# Refining a minibinder against an elapid V-set domain

The starting design is a 75-residue minibinder with three helices and a short strand, which pairs edge to edge with a strand of its target, an immunoglobulin V-set domain-containing protein from Elapidae. All structures and binding outcomes here come from computation rather than experiment.

Target sequence: QCYLLWVMKWAFEFSKLSVDHLITKSGENVTFKYWSNSDVAVNRMTWERVQPDCVDLIIQCADSEMPVYGSDYQNRVECISESSILLRDVTASDYGMYRFSYHKVNGENGTGWIKLTTNSNGKLKESI

Starting binder sequence: SERLRRMRRELRRMMRDFYDVLAGVGEEEEEEAQEGERQRYYASPATKALLRRMYQRMLRLEEAIEAVQRAEAQQ

The predicted pose of the binder on its target:
């Protein structure tokens, strides 16, 4: 289900705001992963598709619990681990911004961003 | 109410602007990215300050919307 981004009551951290750029071709599967610098385990992560006026749940992965699937993603997504997911059969409508929110076993939480894009078929180096 | 509709429309406009700034992080550096690579780009101090100000404005508007909504529910 799509809902307005105004639910930004969720934590937003500005101190180390970053966006991971991931490039993939249409028709391929893609892995989204949270790369932690810490050995502290993640016990829950929420993955969301973010558009200018809409946030849509992709999947929530949690240790020892069944995943919670976004309604538009039930047959295209799976939890690979507590901190990574597989999105199958990428299409043009999938390119854009994604947000993940993590909760670690020690109580630490946070967010991160992924921008999924495609190459112009290997022509990224043509000009500036 | 019409007041709430106007306020929510303004919030949606502010959210689109916020998204555009966020989605632009790393675009100038993208020319060096290779297919299949994952690259992390950090927002500049100026971009972080802008996003922080926009976020604070959105929070204030949301609080105002909630206050109006509560007041109308008391009738």
């Amino acid at each position: 289900q799509c809902y307005l981004l105004w639910v930004m009551k969720w934590a937003f951290e500005f101190s180390k705001l970053s966006v991971d750029h991931l490039i993939t071709k249409s028709g391929e599967n893609v892995t989204f992963k949270y790369w932690s610098n810490s050995d502290v385990a993640v016990n829950r992560m929420t993955w969301e598709r973010v558009q200018p006026d809409c946030v849509d749940l992709i999947i929530q992965c949690a240790d020892s619990e069944m995943p919670v699937y976004g309604s538009d993603y039930q047959n295209r997504v799976e939890c690979i681990s507590e901190s990574s997911i597989l999105l199958r059969d990428v299409t043009a409508s999938d390119y854009g911004m994604y947000r993940f929110s993590y909760h670690k076993v020690n109580g630490e939480n946070g967010t991160g961003w992924i921008k999924l894009t495609t190459n112009s078929n290997g022509k990224l180096k043509e000009s500036i | 109410s019409e007041r709430l509709r106007r306020m929510r429309r303004e919030l949606r406009r502010m959210m689109r602007d916020f998204y555009d700034v966020l989605a632009g992080v790393g675009e100038e550096e993208e020319e060096e990215a290779q297919e299949g690579e994952r690259q992390r780009y950090y927002a500049s101090p100026a971009t972080k300050a802008l996003l922080r100000r926009m976020y604070q404005r959105m929070l204030r508007l949301e609080e105002a919307i909630e206050a109006v909504q509560r007041a109308e529910a008391q009738q």

Binder G36, Q39, Y41 and A43 form backbone hydrogen bonds with target I23, H21, V19 and L17, respectively, while binder R38 and R40 both make salt bridges to target D20. The binder's first helix sets M15 against target L4 and W6, and Y19, L22 and A23 around target M97. Its third helix covers target F14 with L51, R52 and Y55.

## Step 1: M15A/Y42E/R52E

Carrying M15A/Y42E/R52E, the binder is predicted to attach with about equal firmness. Binder A15 keeps target W6 but loses L4, and binder E42 only grazes target S18, where tyrosine rested. Binder E52 meets target F14 as arginine did, suggesting that charge matters little to this contact. The starting design remains the running best.

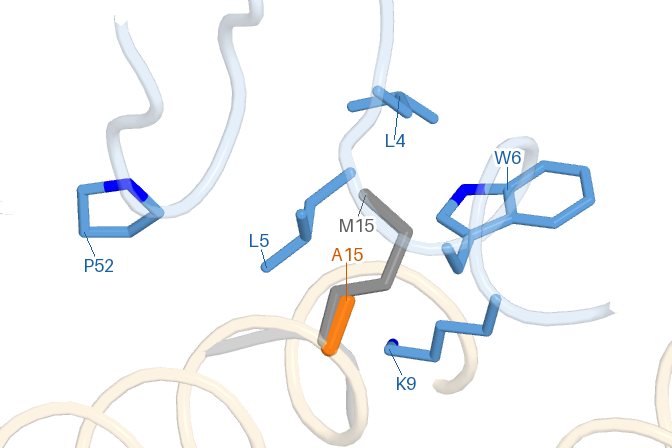
M15A is shown with the old side chain in gray, the new one in orange, and target L4, L5, W6, K9 and P52 in blue. Dashes in these pictures mark polar contacts in a single prediction; some don't hold up in repeat predictions, and the text doesn't count them.

## Step 2: R38Q/Y55F

The R38Q/Y55F variant's modelled grip is tighter than before. Binder Q38 trades the salt bridge to target D20 for a hydrogen bond and adds another to the backbone of target K33. A neutral amide, able to donate and accept hydrogen bonds, plausibly suits this site. Binder F55 keeps target F12 and F14 without the tyrosine hydroxyl. Either mutation could account for the gain, and both are carried forward.

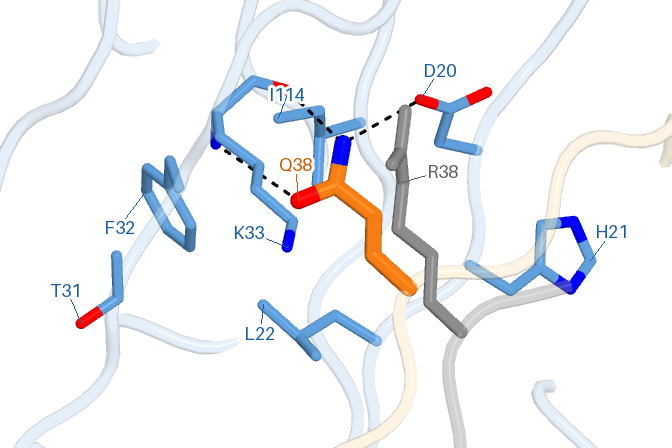
R38Q is shown among target D20, L22, K33 and I114.

## Step 3: E27A/Q39H

The predicted affinity of the E27A/Q39H variant, set against the running best, comes out about even. Binder E27 only skims the target in the running best, so alanine removes little. Binder position 39 holds target H21 through the backbone, which histidine does too. Neither mutation is kept.

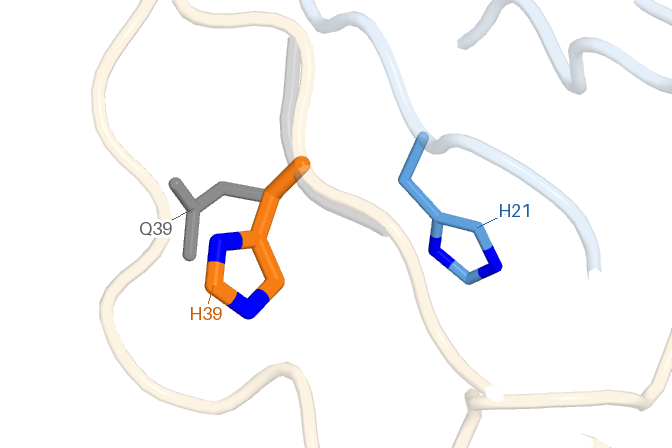
Q39H is shown beside target H21.

## Step 4: M15Q/E30A/E62Q

With M15Q/E30A/E62Q in place, predicted binding rises. Where methionine offered only packing, binder Q15 hydrogen-bonds to the backbone of target W6, V7 and P52, perhaps tying the target's N-terminal segment to a neighboring loop. Binder A30 gives up the glutamate's hydrogen bonds but still touches target H21, and binder Q62 gains contact with target M8. All three mutations enter the running best, their separate contributions unknown.

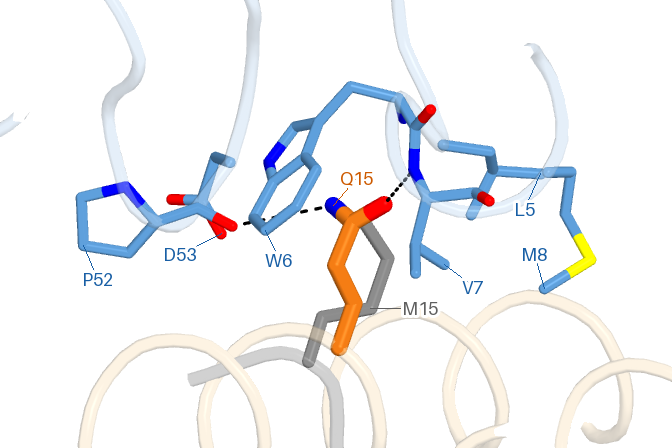
M15Q is shown with target L5, W6, V7, P52 and D53.

## Step 5: F18L/L22Y/K48R

Swap in F18L/L22Y/K48R and the design ends up a weaker binder in the prediction. Binder F18 lies among target W6, V7, F12 and F14, contacts that leucine forfeits. Binder Y22 keeps target W113 but loses L17 and M97, and binder R48 drops the hydrogen bond to target S15. Poorer hydrophobic packing is a likely cause, and the running best stands.

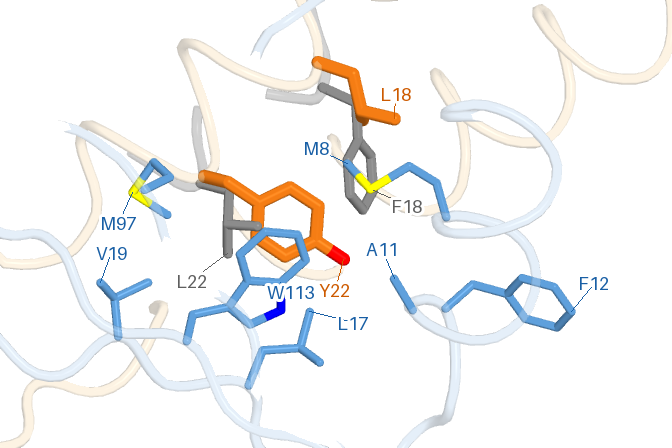
L22Y and F18L are shown with target M8, A11, F12, L17, M97 and W113.

## Step 6: Y42K/A43F

As far as predicted binding goes, Y42K/A43F is detrimental. Binder K42 loses the tyrosine's contacts with target K16 and S18. Binder F43 spreads over target L17, S18 and V19, but the backbone hydrogen bond to L17 disappears. The ring may crowd the end of the paired strands. Both mutations are discarded.

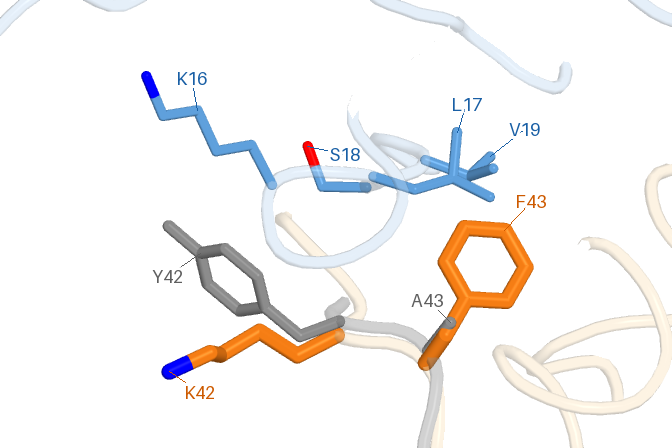
A43F and Y42K are shown along target K16, L17, S18 and V19.

## Step 7: L11W/A23F/Q38K

Carrying L11W/A23F/Q38K, the binder is expected to attach far less firmly. The variant cannot be placed reliably on the target, so no new contacts explain the result. In the running best, which is retained, binder A23 sits against target M97 with its backbone bonded to target K115. Phenylalanine might not fit there, but this is conjecture.

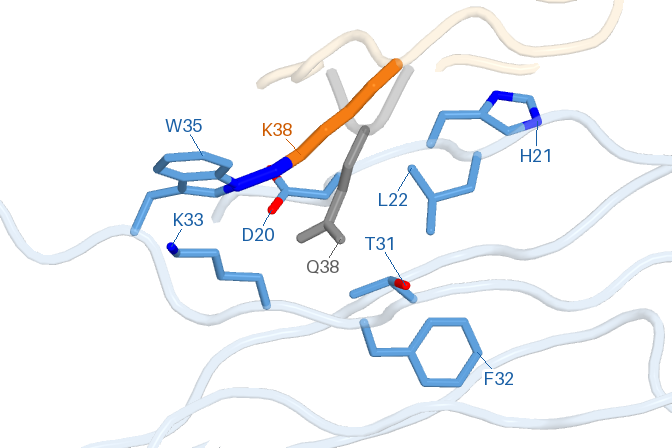
Q38K is shown with target D20, L22, K33 and W35.

## Step 8: L11F/A43I

The L11F/A43I variant's computed grip is much looser than before. Binder position 11 shifts from target L5 to V7. Binder I43 keeps the backbone bond to target L17 and also reaches S18 and V19, while binder K48 loses target L17. Bulk at position 43 may again disturb the fit, although these modest changes do not fully explain so large a drop. The variant is set aside.

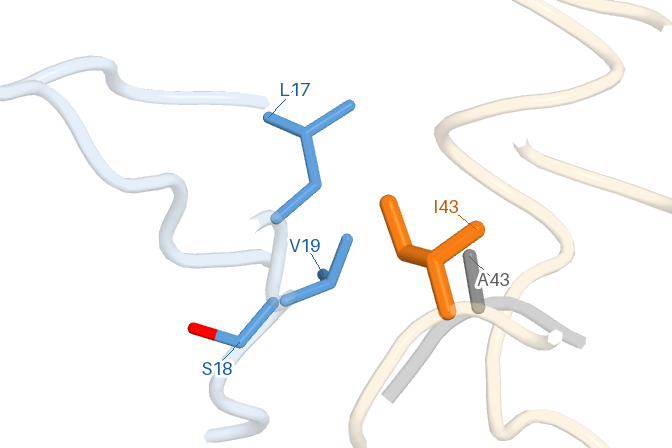
A43I is shown beside target L17, S18 and V19.

## Step 9: Y41E/K48R

Set against the running best, the modelled affinity of Y41E/K48R comes out roughly even. Binder E41 preserves the backbone bond to target V19 and the contact with H21. Binder R48 moves its hydrogen bond from the backbone of target S15 to that of F14. This apparent tolerance points toward F18L or L22Y as the trouble in step 5. The running best is unchanged.

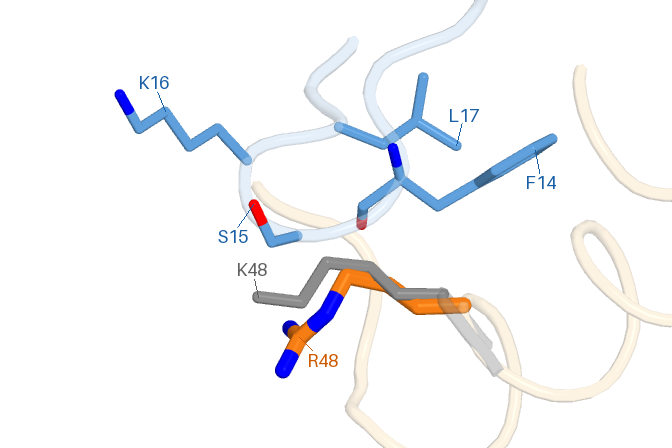
K48R is shown with target F14, S15, K16 and L17.

## Step 10: Q15M/E35A/Y41V

With Q15M/E35A/Y41V in place, predicted binding falls sharply. Lacking an amide, binder M15 loses the hydrogen bonds to target W6, V7 and P52, which supports a role for glutamine in step 4. Binder A35 also loses target K25 and most of its hold on I23, whereas binder V41 keeps the tyrosine's partners. None of these mutations is kept.

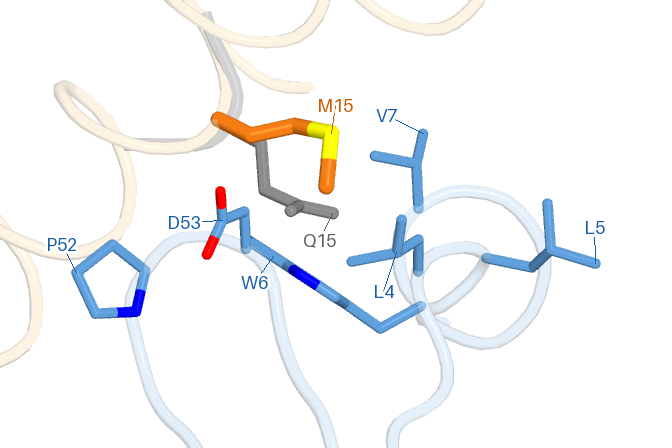
Q15M is shown with target L5, W6, V7 and P52.

## Step 11: A30E/Q39H/A43W

Swap in A30E/Q39H/A43W and the expected result is a weaker binder. Binder E30 finds no stable partner, and H39 preserves the strand pairing. Binder W43 reaches target W113 but loses the backbone bond to L17, while binder L22 comes away from target L17 and M97. Crowding at position 43 again seems likely, though it has always changed alongside other positions. The running best stays.

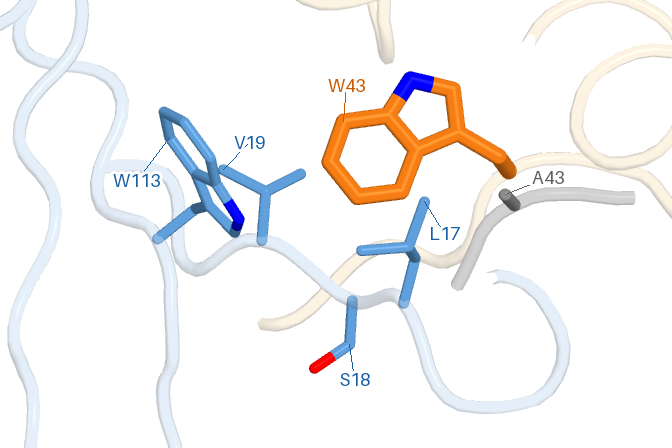
A43W is shown with target L17, S18, V19 and W113.

## Step 12: R40S/Y42P/R52E

As far as computed binding goes, R40S/Y42P/R52E is beneficial. Binder S40 gives up the arginine's salt bridge to target D20 and its contacts with W35, instead hydrogen-bonding to target S18 and D20. A short hydroxyl side chain may suit these nearby polar partners. Binder P42 touches the target less than tyrosine did but may stiffen the backbone, and binder E52 still rests on target F14. The three are carried forward together, with no single one established as the cause.

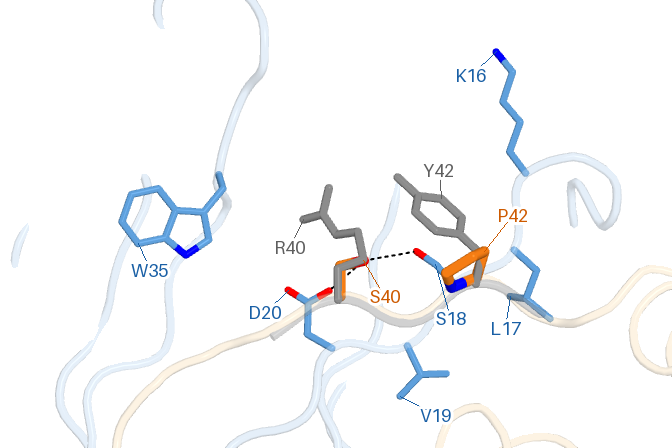
R40S and Y42P are shown with target K16, L17, S18, D20 and W35.

## Step 13: Q38M/Y41L

Carrying Q38M/Y41L, the binder is predicted to attach less firmly. Binder M38 lies against target D20, L22 and I114 but lacks the glutamine's hydrogen bonds to target D20 and K33. Since binder L41 keeps the tyrosine's contacts, the missing amide is the likelier cause. The variant is dropped.

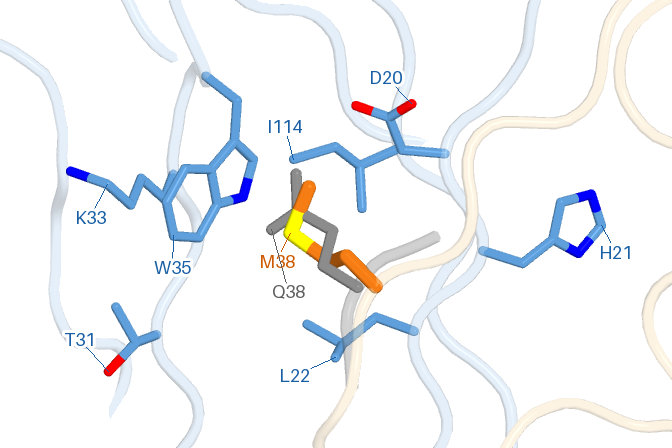
Q38M is shown among target D20, L22, K33 and I114.

## Step 14: R16T/F18Y

The R16T/F18Y variant's predicted grip is looser than before. Binder T16 still touches target P52 but loses the salt bridge to D53. Binder Y18 keeps target W6 and V7 while losing F12 and F14, perhaps because its hydroxyl sits poorly in this nonpolar cluster. Either loss could matter, and neither mutation is retained.

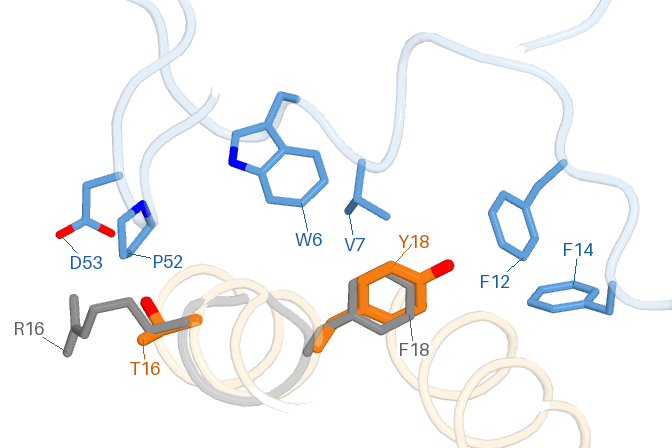
F18Y and R16T are shown with target W6, V7, F12, F14, P52 and D53.

## Step 15: R16S/Q38E/E52V

The computed affinity of R16S/Q38E/E52V comes out far behind that of the running best. Binder E38 has nearly the shape of glutamine, but it puts a negative charge beside target D20 and loses the bond to K33, gaining one to W35. Binder S16 loses the salt bridge to target D53, while binder V52 keeps target F14. Repulsion and a lost ion pair probably combine here, and the variant is rejected.

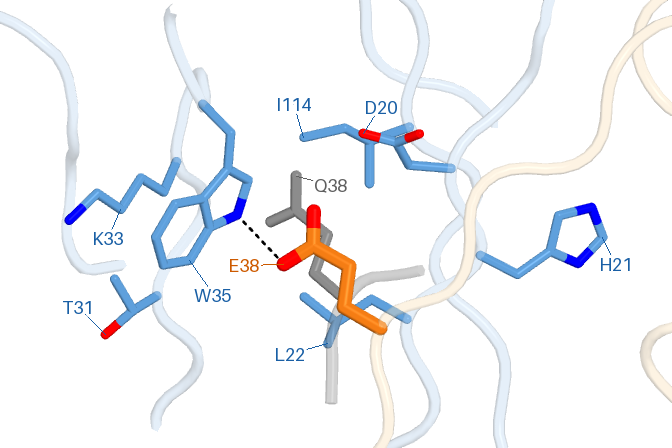
Q38E is shown with target D20, K33, W35 and I114.

## Step 16: L11M/Q38N/L51W

With L11M/Q38N/L51W in place, modelled binding falls steeply. The shorter amide of binder N38 bonds to the backbone of target I23 instead of D20 and K33. Binder W51 extends beyond target F14 to W10, F12, L17 and W113. However, binder M11 loses target L5, and binder Q15 loses its bonds to target W6 and V7. The extra packing apparently cannot offset these losses, so the running best stands.

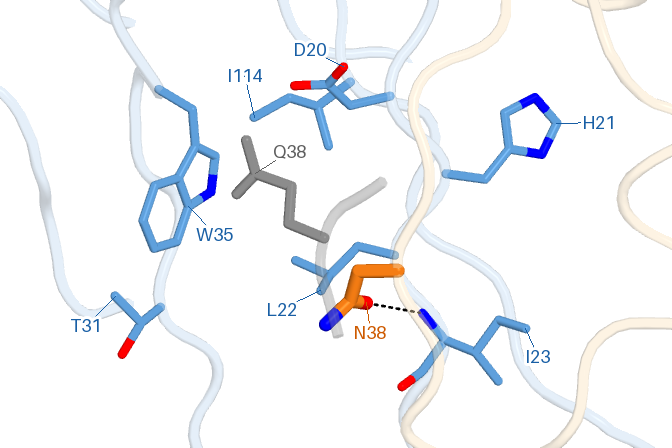
Q38N is shown with target D20, L22, I23 and I114.

## Step 17: Q15L/Y19F/G36V

Swap in Q15L/Y19F/G36V and the design is predicted to end up a weaker binder. Binder L15 still touches target W6 and V7 but makes none of the glutamine's hydrogen bonds, while binder F19 keeps the tyrosine's contacts. Binder V36 loses the backbone bond to target I23, possibly because the loop needs glycine's flexibility. These mutations are not kept.

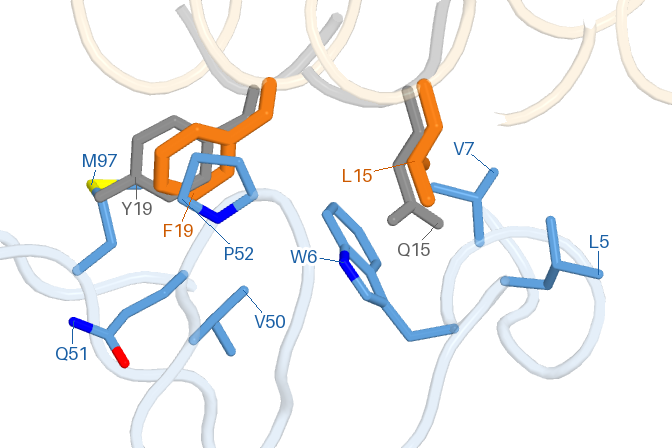
Y19F and Q15L are shown with target W6, V7, V50, Q51, P52 and M97.

## The final design

The overall best is the design from step 12, carrying M15Q/E30A/R38Q/R40S/Y42P/R52E/Y55F/E62Q. It is predicted to bind far better than the starting design, and its interface is modelled with confidence.

Final binder sequence: SERLRRMRRELRRMQRDFYDVLAGVGEEEAEEAQEGEQQSYPASPATKALLERMFQRMLRLQEAIEAVQRAEAQQ

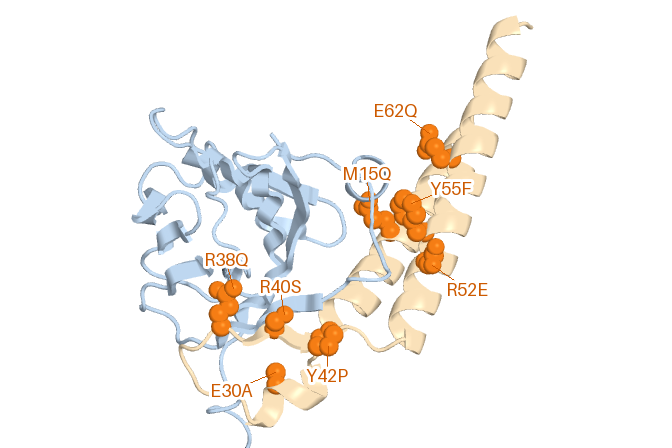
The final complex is shown with the target in pale blue, the binder in pale orange, and side chains that differ from the start as orange spheres.

## What this target wants from a binder

The predictions favor backbone pairing along target L17 to I23, with small binder residues, G36 and A43, at its ends. They also favor well-placed neutral polar groups: binder Q15 for the backbone around target W6, V7 and P52, binder Q38 for target D20 and K33, and binder S40 for target S18 and D20.

Hydrophobic packing supplies much of the rest. Binder F18 and F55 meet target V7, F12 and F14, while binder Y19, L22 and A23 surround target M97. Nearby, binder R16 provides a positive partner for target D53. Binder positions 27 and 39 appear more tolerant.

Because the mutations come in groups, each single-position preference is an inference. Within that limit, the predictions argue against bulk at binder position 43, negative charge beside target D20, and replacing binder Q15, R16, F18 or Q38. They favor preserving the hydrogen bonds and fit of these residues over adding contact with larger side chains.